# Editing a nanobody against Tn916 excisionase

The target was the excisionase of the bacterial transposon Tn916, a DNA-binding protein that helps the transposon leave its host's DNA.

Target sequence: MMQEKNIPFWEKYTLTVSEACAYFHIGDKKFRQILEDYPDADFLLMNGKRIMIKRKRFEQFLDRAEMI

Starting nanobody: QGQLVESGGGLVQPGGSLRLSCADAGDLIGYYPMAWYRQAPGKERELVARILRSGSTIYADFVKGRFTISRDNAKSTLYLQMNSLKPEDTAMYYCARRQVESDGTLNDYWGQGTRVTVSA

Here is the predicted structure of the unmutated complex.
């Protein structure tokens, strides 16, 4: 089994919820509330039941948001 | 973990009205987005209406102003007021609570449903 390389968050195309919380500096509870409130957002990618975040799309969401 | 229980369904004539209720024993309705879905025989489950944590509402196009989603946090109850009912509204109606778990898992919690029959 090849050893997985450690890719920095800013280079990842998708992030787990935990990685996104760390990268975007948003608390876990608040981040999960955003995911619950915006089920059709273009930054969501479902991996089975697990949510992945399209990093660049979420950056655009935050660029336009005044409050979270 | 709360249990969602729908009620208020029944048999109604075209043009009639029904008010569906969804009680949440876990008292979580005010803390999460809530939705009504429906499933007619042989069809996939489809969104009818959603109410966001903020109170903002979203409706499917087929609703066309006929239905209103609301909630009463003090009674821990979600409502769907259904007016101008049509035979094509005949379906099993479900309420759902959308929740993202701490491990990143998306769960929708569903009730057993309440049947609405609109007879021509």
């Amino acid at each position: 089994m090849m050893q997985e390389k450690n890719i920095p968050f800013w280079e990842k195309y998708t992030l787990t919820v935990s990685e996104a919380c760390a990268y975007f500096h948003i608390g876990d509870k608040k981040f999960r509330q955003i995911l619950e409130d915006y089920p059709d957002a273009d930054f969501l990618l479902m991996n089975g039941k697990r949510i992945m975040i399209k990093r660049k799309r979420f950056e655009q969401f935050l660029d336009r948001a005044e409050m979270i | 973990q709360g249990q969602l229980v729908e009620s208020g369904g029944g048999l109604v004539q075209p043009g009639g009205s029904l008010r569906l209720s969804c009680a949440d024993a876990g008292d979580l309705i005010g803390y999460y987005p809530m939705a009504w879905y429906r499933q007619a025989p042989g069809k996939e489950r489809e969104l009818v209406a959603r109410i966001l944590r903020s109170g903002s509402t979203i409706y499917a196009d087929f609703v066309k102003g006929r239905f209103t989603i609301s909630r009463d946090n003090a009674k821990s109850t979600l409502y769907l007021q259904m007016n101008s009912l049509k035979p094509e509204d005949t379906a099993m109606y479900y309420c759902a609570r959308r929740q993202v778990e701490s491990d990143g898992t998306l769960n929708d919690y569903w009730g057993q449903g309440t049947r609405v029959t609109v007879s021509a």

The site ran from a helix carrying target R32, Q33, L35, E36 and D37, through a loop with P39 and D40, to strand and loop residues including M46, K49, R50 and I51. Numbering is sequential along each chain rather than by an antibody scheme. Every structure and binding outcome here came from computation, not experiment.

## Step 1: E101S

E101S, compared with the starting design, was predicted to preserve affinity. This CDR3 position only grazed target R32 as either glutamate or serine, suggesting that its charge contributed little. The edit was not kept.

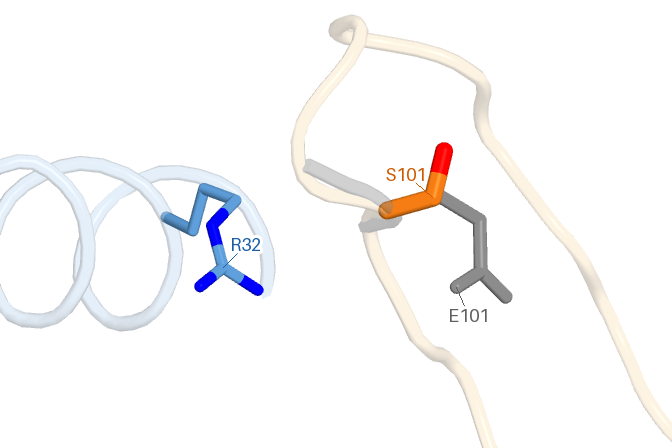
E101S beside target R32, with the old side chain gray, the new one orange and the target blue. The close-ups each come from a single predicted structure, whose polar contacts are dashed; the discussion ignores those that don't recur across predictions.

## Step 2: V100L

All told, the V100L variant was predicted to bind far more weakly. In CDR3, V100 had nestled among target R32, L35, E36 and I51, its backbone hydrogen-bonded to R32 and E36. With leucine the binder could not be placed reliably, so a poor fit of shape was only an inference.

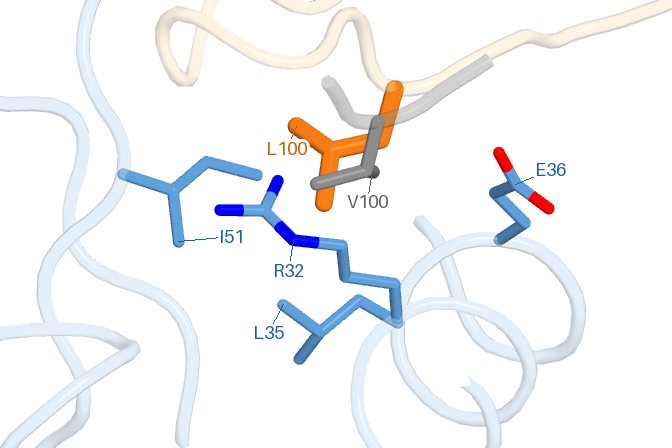
V100L with target R32, L35, E36 and I51.

## Step 3: P33R, R53S and V100T

Upon P33R, R53S and V100T, the complex was expected to form far less readily. Binder P33 in CDR1 had rested against target E36, and R53 in CDR2 had formed salt bridges with target E36 and D37. Serine removed that charge, while threonine made position 100 more polar. No dependable structure emerged, and no single edit could be blamed.

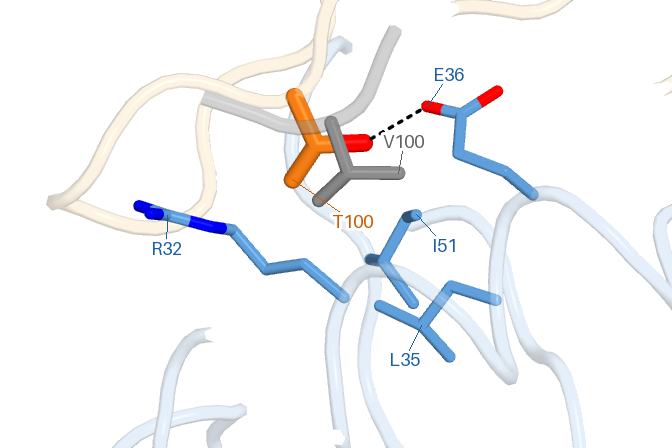
V100T with target R32, L35, E36 and I51.

## Step 4: P33N, E101Y and T105W

P33N, E101Y and T105W were predicted to leave affinity about level with the best design so far. Binder N33 hydrogen-bonded to the backbone of target E36, W105 extended threonine's contact with target K49 to R50, and Y101 stayed peripheral. The added contacts brought no net benefit, and the starting design stood.

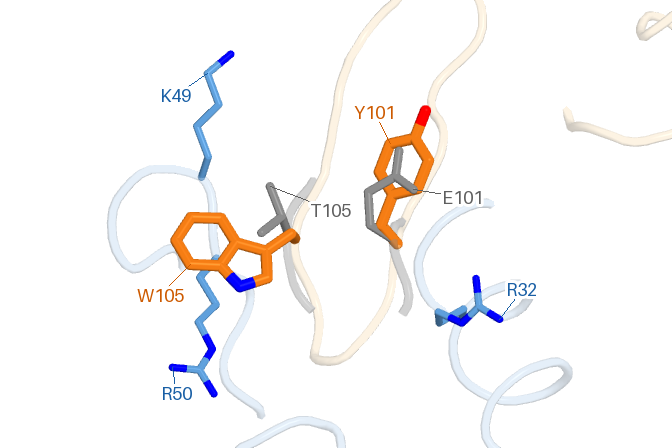
T105W and E101Y with target R32, K49 and R50.

## Step 5: R53W

The R53W variant bound more strongly in the model. Tryptophan gave up arginine's salt bridges but lay against target Q33, E36 and D37, hydrogen-bonded to E36 and kept the backbone bond to D37. A broad ring with a hydrogen-bond donor apparently suited this helix face better than a flexible cation. Elsewhere, binder Y37 and R98 gained hydrogen bonds to target D40 and the P39 backbone, respectively. The edit was carried forward.

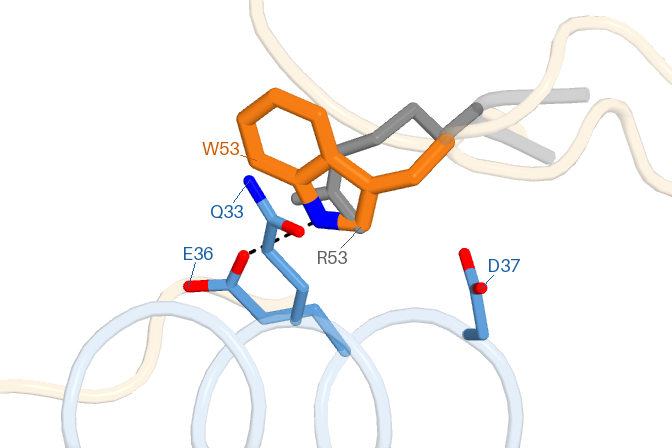
R53W with target Q33, E36 and D37.

## Step 6: I58Y and N107E

With I58Y and N107E, the complex was predicted to form less readily. Binder I58 had brushed target Y38, and N107 had brushed target K49, but neither replacement held a consistent contact. Such small changes did not explain the decline.

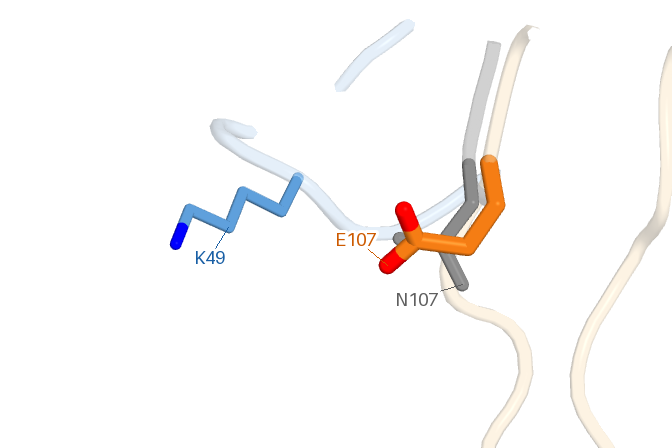
N107E with target K49.

## Step 7: W53S, V100L and S102Y

W53S, V100L and S102Y, compared with the best design so far, sharply reduced predicted affinity. The complex could not be modelled with confidence. Binder S102 had only skimmed target D28 and R32, so the lost tryptophan and the previously damaging V100L were likelier causes, though neither was isolated here.

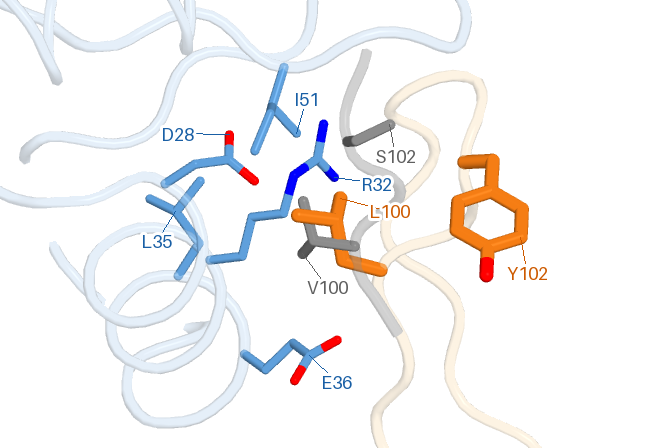
V100L and S102Y with target D28, R32, L35, E36 and I51.

## Step 8: R98M, Q99Y and V100W

Overall, the variant with R98M, Q99Y and V100W was computed to bind more weakly. Binder M98 still touched target P39 but lost the hydrogen bond, and Y99 remained marginal. W100 reached target V17 but lost its backbone bond to R32. Binder G104 also lost its backbone pairing with target I51, and L106 its contact with target M46, suggesting that the edits had displaced CDR3.

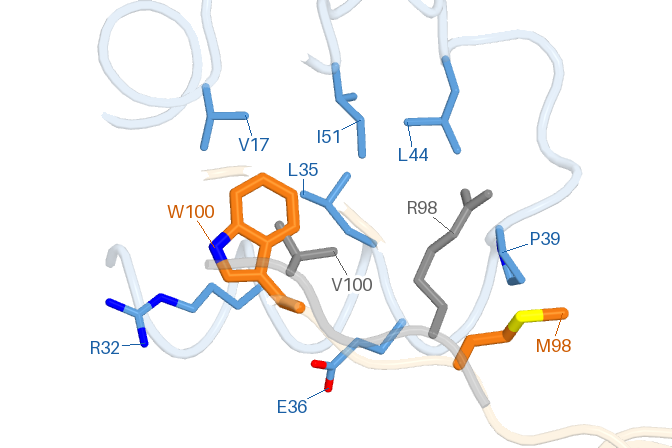
V100W and R98M with target V17, R32, L35, E36, P39, L44 and I51.

## Step 9: R98V and T105D

Upon R98V and T105D, the modelled complex formed more readily. Binder V98 gave up arginine's hydrogen bond and sat against target E36 and P39. Where T105 had made only glancing contact, D105 leaned on target K49 and formed a salt bridge with target R50. Binder N107 also gained a hydrogen bond to target K49. Matching this basic patch with an acid plausibly helped, but the edits shared the credit, and both were kept.

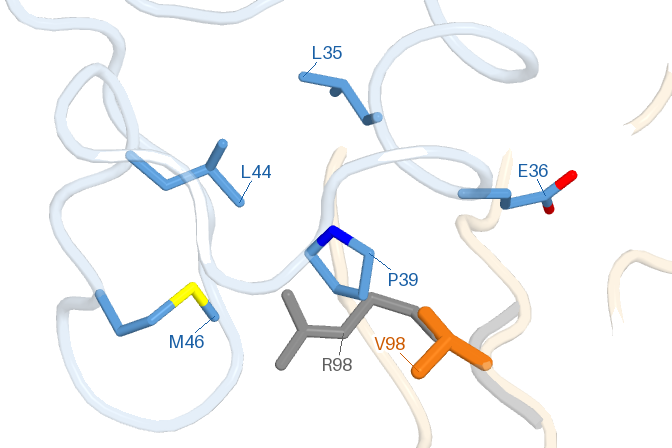
R98V with target L35, E36, P39, L44 and M46.

## Step 10: Y31R, E101S and N107Y

Y31R, E101S and N107Y were predicted to enhance affinity over the best design so far. Binder position 31 had no lasting target contact before or after, and position 101 still only grazed target R32. Y107 traded a hydrogen bond to target K49 for close packing, as an aromatic ring can do along a lysine's hydrocarbon stem. That was the clearest change, though it was not tested alone. All three edits were carried forward.

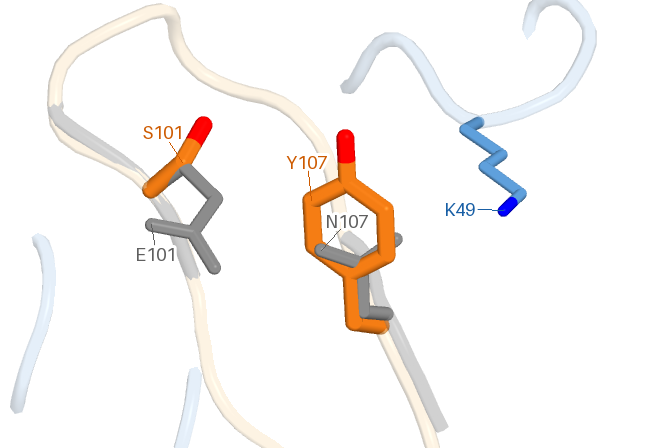
N107Y and E101S with target K49.

## Step 11: S101N, D103E and L106M

All told, the variant with S101N, D103E and L106M was expected to bind about as well as the best design so far. Binder N101 stayed peripheral, and E103 kept the backbone hydrogen bond to target R50. M106 retained leucine's contacts with target M46, K49 and I51 and added P39. These conservative swaps seemed to preserve what mattered, but were not adopted.

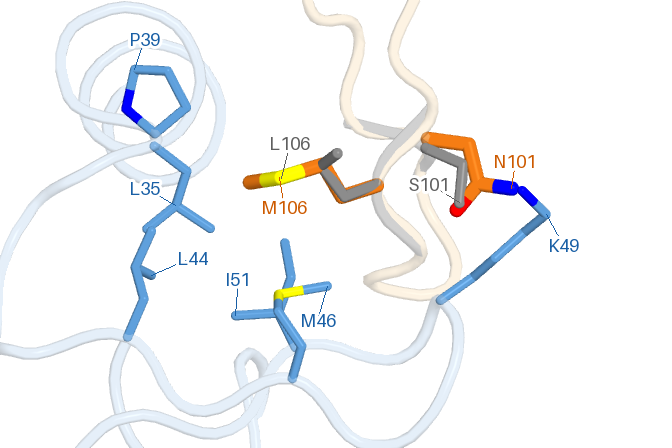
L106M and S101N with target L35, P39, L44, M46, K49 and I51.

## Step 12: S101R

After S101R, the complex was predicted to form far less readily. The binder took a different pose, with R101 faintly touching target D42 and R64 instead of R32. Repulsion from target R32 was a plausible cause, since acidic and neutral residues had been tolerated here.

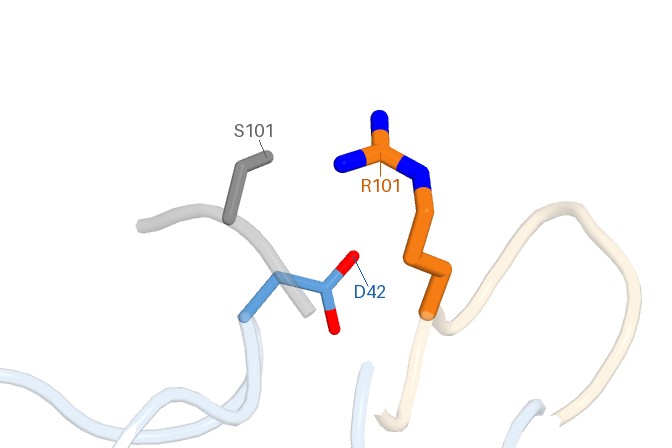
S101R with target D42, the old binder overlaid on the new pose.

## Step 13: L52W, S101R and Y107E

L52W, S101R and Y107E greatly reduced computed affinity relative to the best design so far. Binder L52 had lain against target D37, and Y107 against target K49, but their replacements' contacts were too uncertain to read. S101R had been damaging alone, so little could be learned about the other edits.

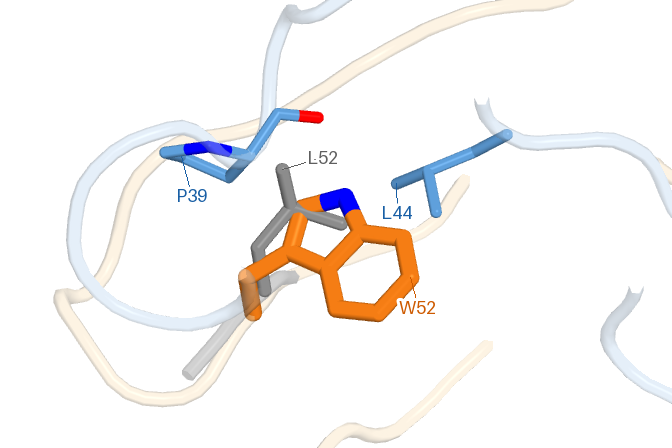
L52W with target P39 and L44, the old binder overlaid on the new pose.

## Step 14: R50K and S101G

The variant with R50K and S101G was predicted to bind more weakly. Binder R50, in CDR2, had contacted target D37 and P39 and formed a salt bridge with D40. Lysine kept only the hydrogen bond to the D37 backbone, suggesting that arginine's broad tip spanned this loop better. G101 remained marginal, but may also have loosened CDR3, where V98 lost touch with target E36.

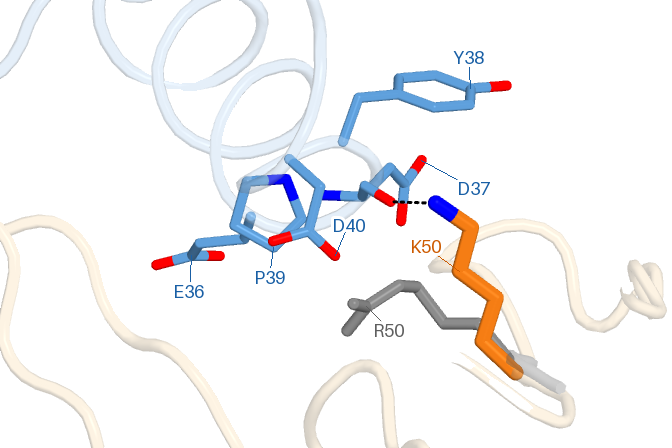
Binder R50K with target E36, D37, Y38, P39 and D40.

## Step 15: W53L and G104E

Upon W53L and G104E, the modelled complex formed far less readily. Binder L53 lost tryptophan's hydrogen bond to target E36 and its side-chain contact with E36 and D37. E104 kept the backbone pairing with target I51 and added hydrogen bonds to V17 and S18. However, binder R50 let go of target D37, and V100 lost its backbone bond to target R32. Either edit could have unsettled the hold on the helix.

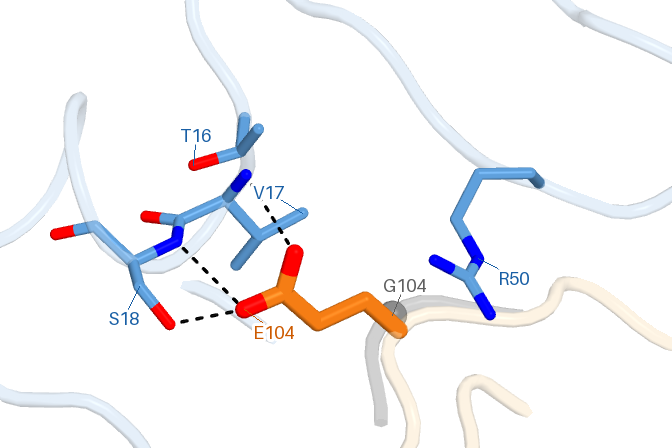
G104E with target T16, V17, S18 and R50.

## Step 16: V100A

V100A, compared with the best design so far, was predicted to reduce affinity. Alanine still met target R32, L35 and E36, but no longer reached I51 and lost the backbone bond to R32. It appeared too small to bridge helix and strand.

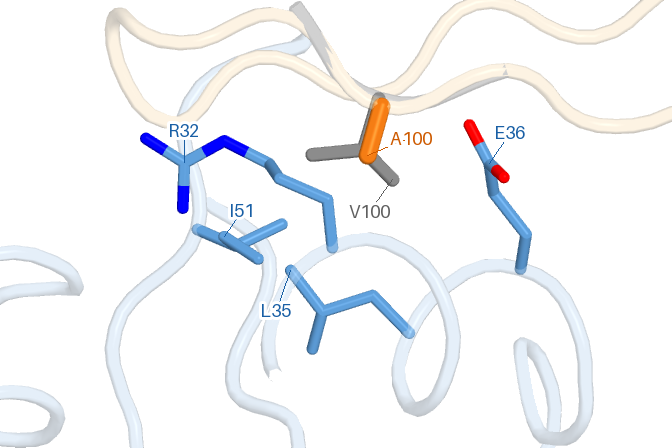
V100A with target R32, L35, E36 and I51.

## Step 17: L52Y and V100K

Overall, the variant with L52Y and V100K was expected to bind far more weakly. No trustworthy pose was found. Tyrosine added bulk beside target D37, and lysine brought a charge where valine had met the hydrophobic target L35 and I51. Either could have been responsible.

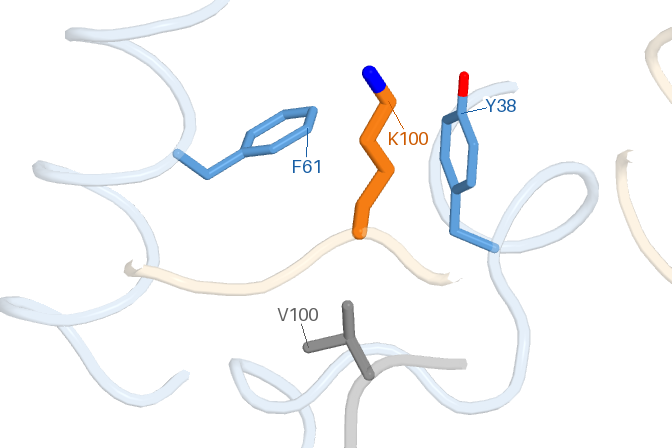
V100K with target Y38 and F61, the old binder overlaid on the new pose.

## The resulting design

The best design came from step 10 and carried Y31R, R53W, R98V, E101S, T105D and N107Y. It was predicted to bind far better than the start, with a confidently modelled interface.

Final sequence: QGQLVESGGGLVQPGGSLRLSCADAGDLIGRYPMAWYRQAPGKERELVARILWSGSTIYADFVKGRFTISRDNAKSTLYLQMNSLKPEDTAMYYCARVQVSSDGDLYDYWGQGTRVTVSA

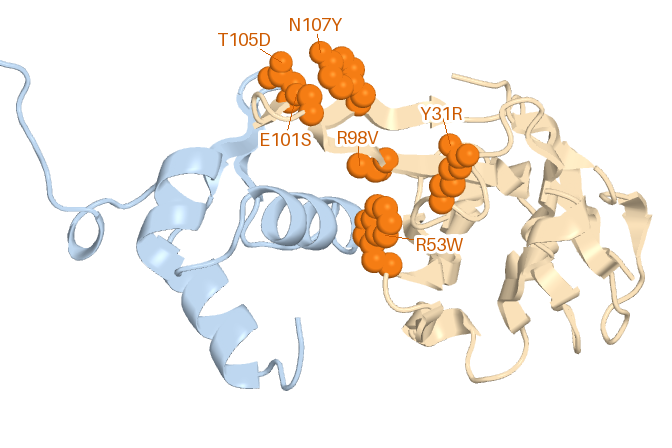
The whole final complex, with the target pale blue, the binder pale orange and side chains that differ from the start as orange spheres.

## What this target wants

Along the target's acidic helix and loop, the predictions favored tryptophan at binder position 53, covering Q33, E36 and D37, and arginine at binder position 50, reaching D40. Binder Y37 and L52 supported them. At position 100 they favored valine, wedged between target L35 and I51. Every design that replaced it fared worse, and size alone did not explain this, since a tryptophan variant kept a defined pose while the leucine variants did not.

Along target K49 to I51, the predictions favored intact backbone hydrogen bonds from binder positions 103, 104 and 106, with leucine or methionine at 106. An acid at 105, a compact hydrophobe at 98 and an aromatic at 107 each belonged to a favorable combination, though none was isolated.

The predictions argued against arginine at 101 and any of the tested replacements for V100. Less certainly, they also disfavored smaller side chains at 53, lysine at binder position 50, and added bulk at 52 or 104.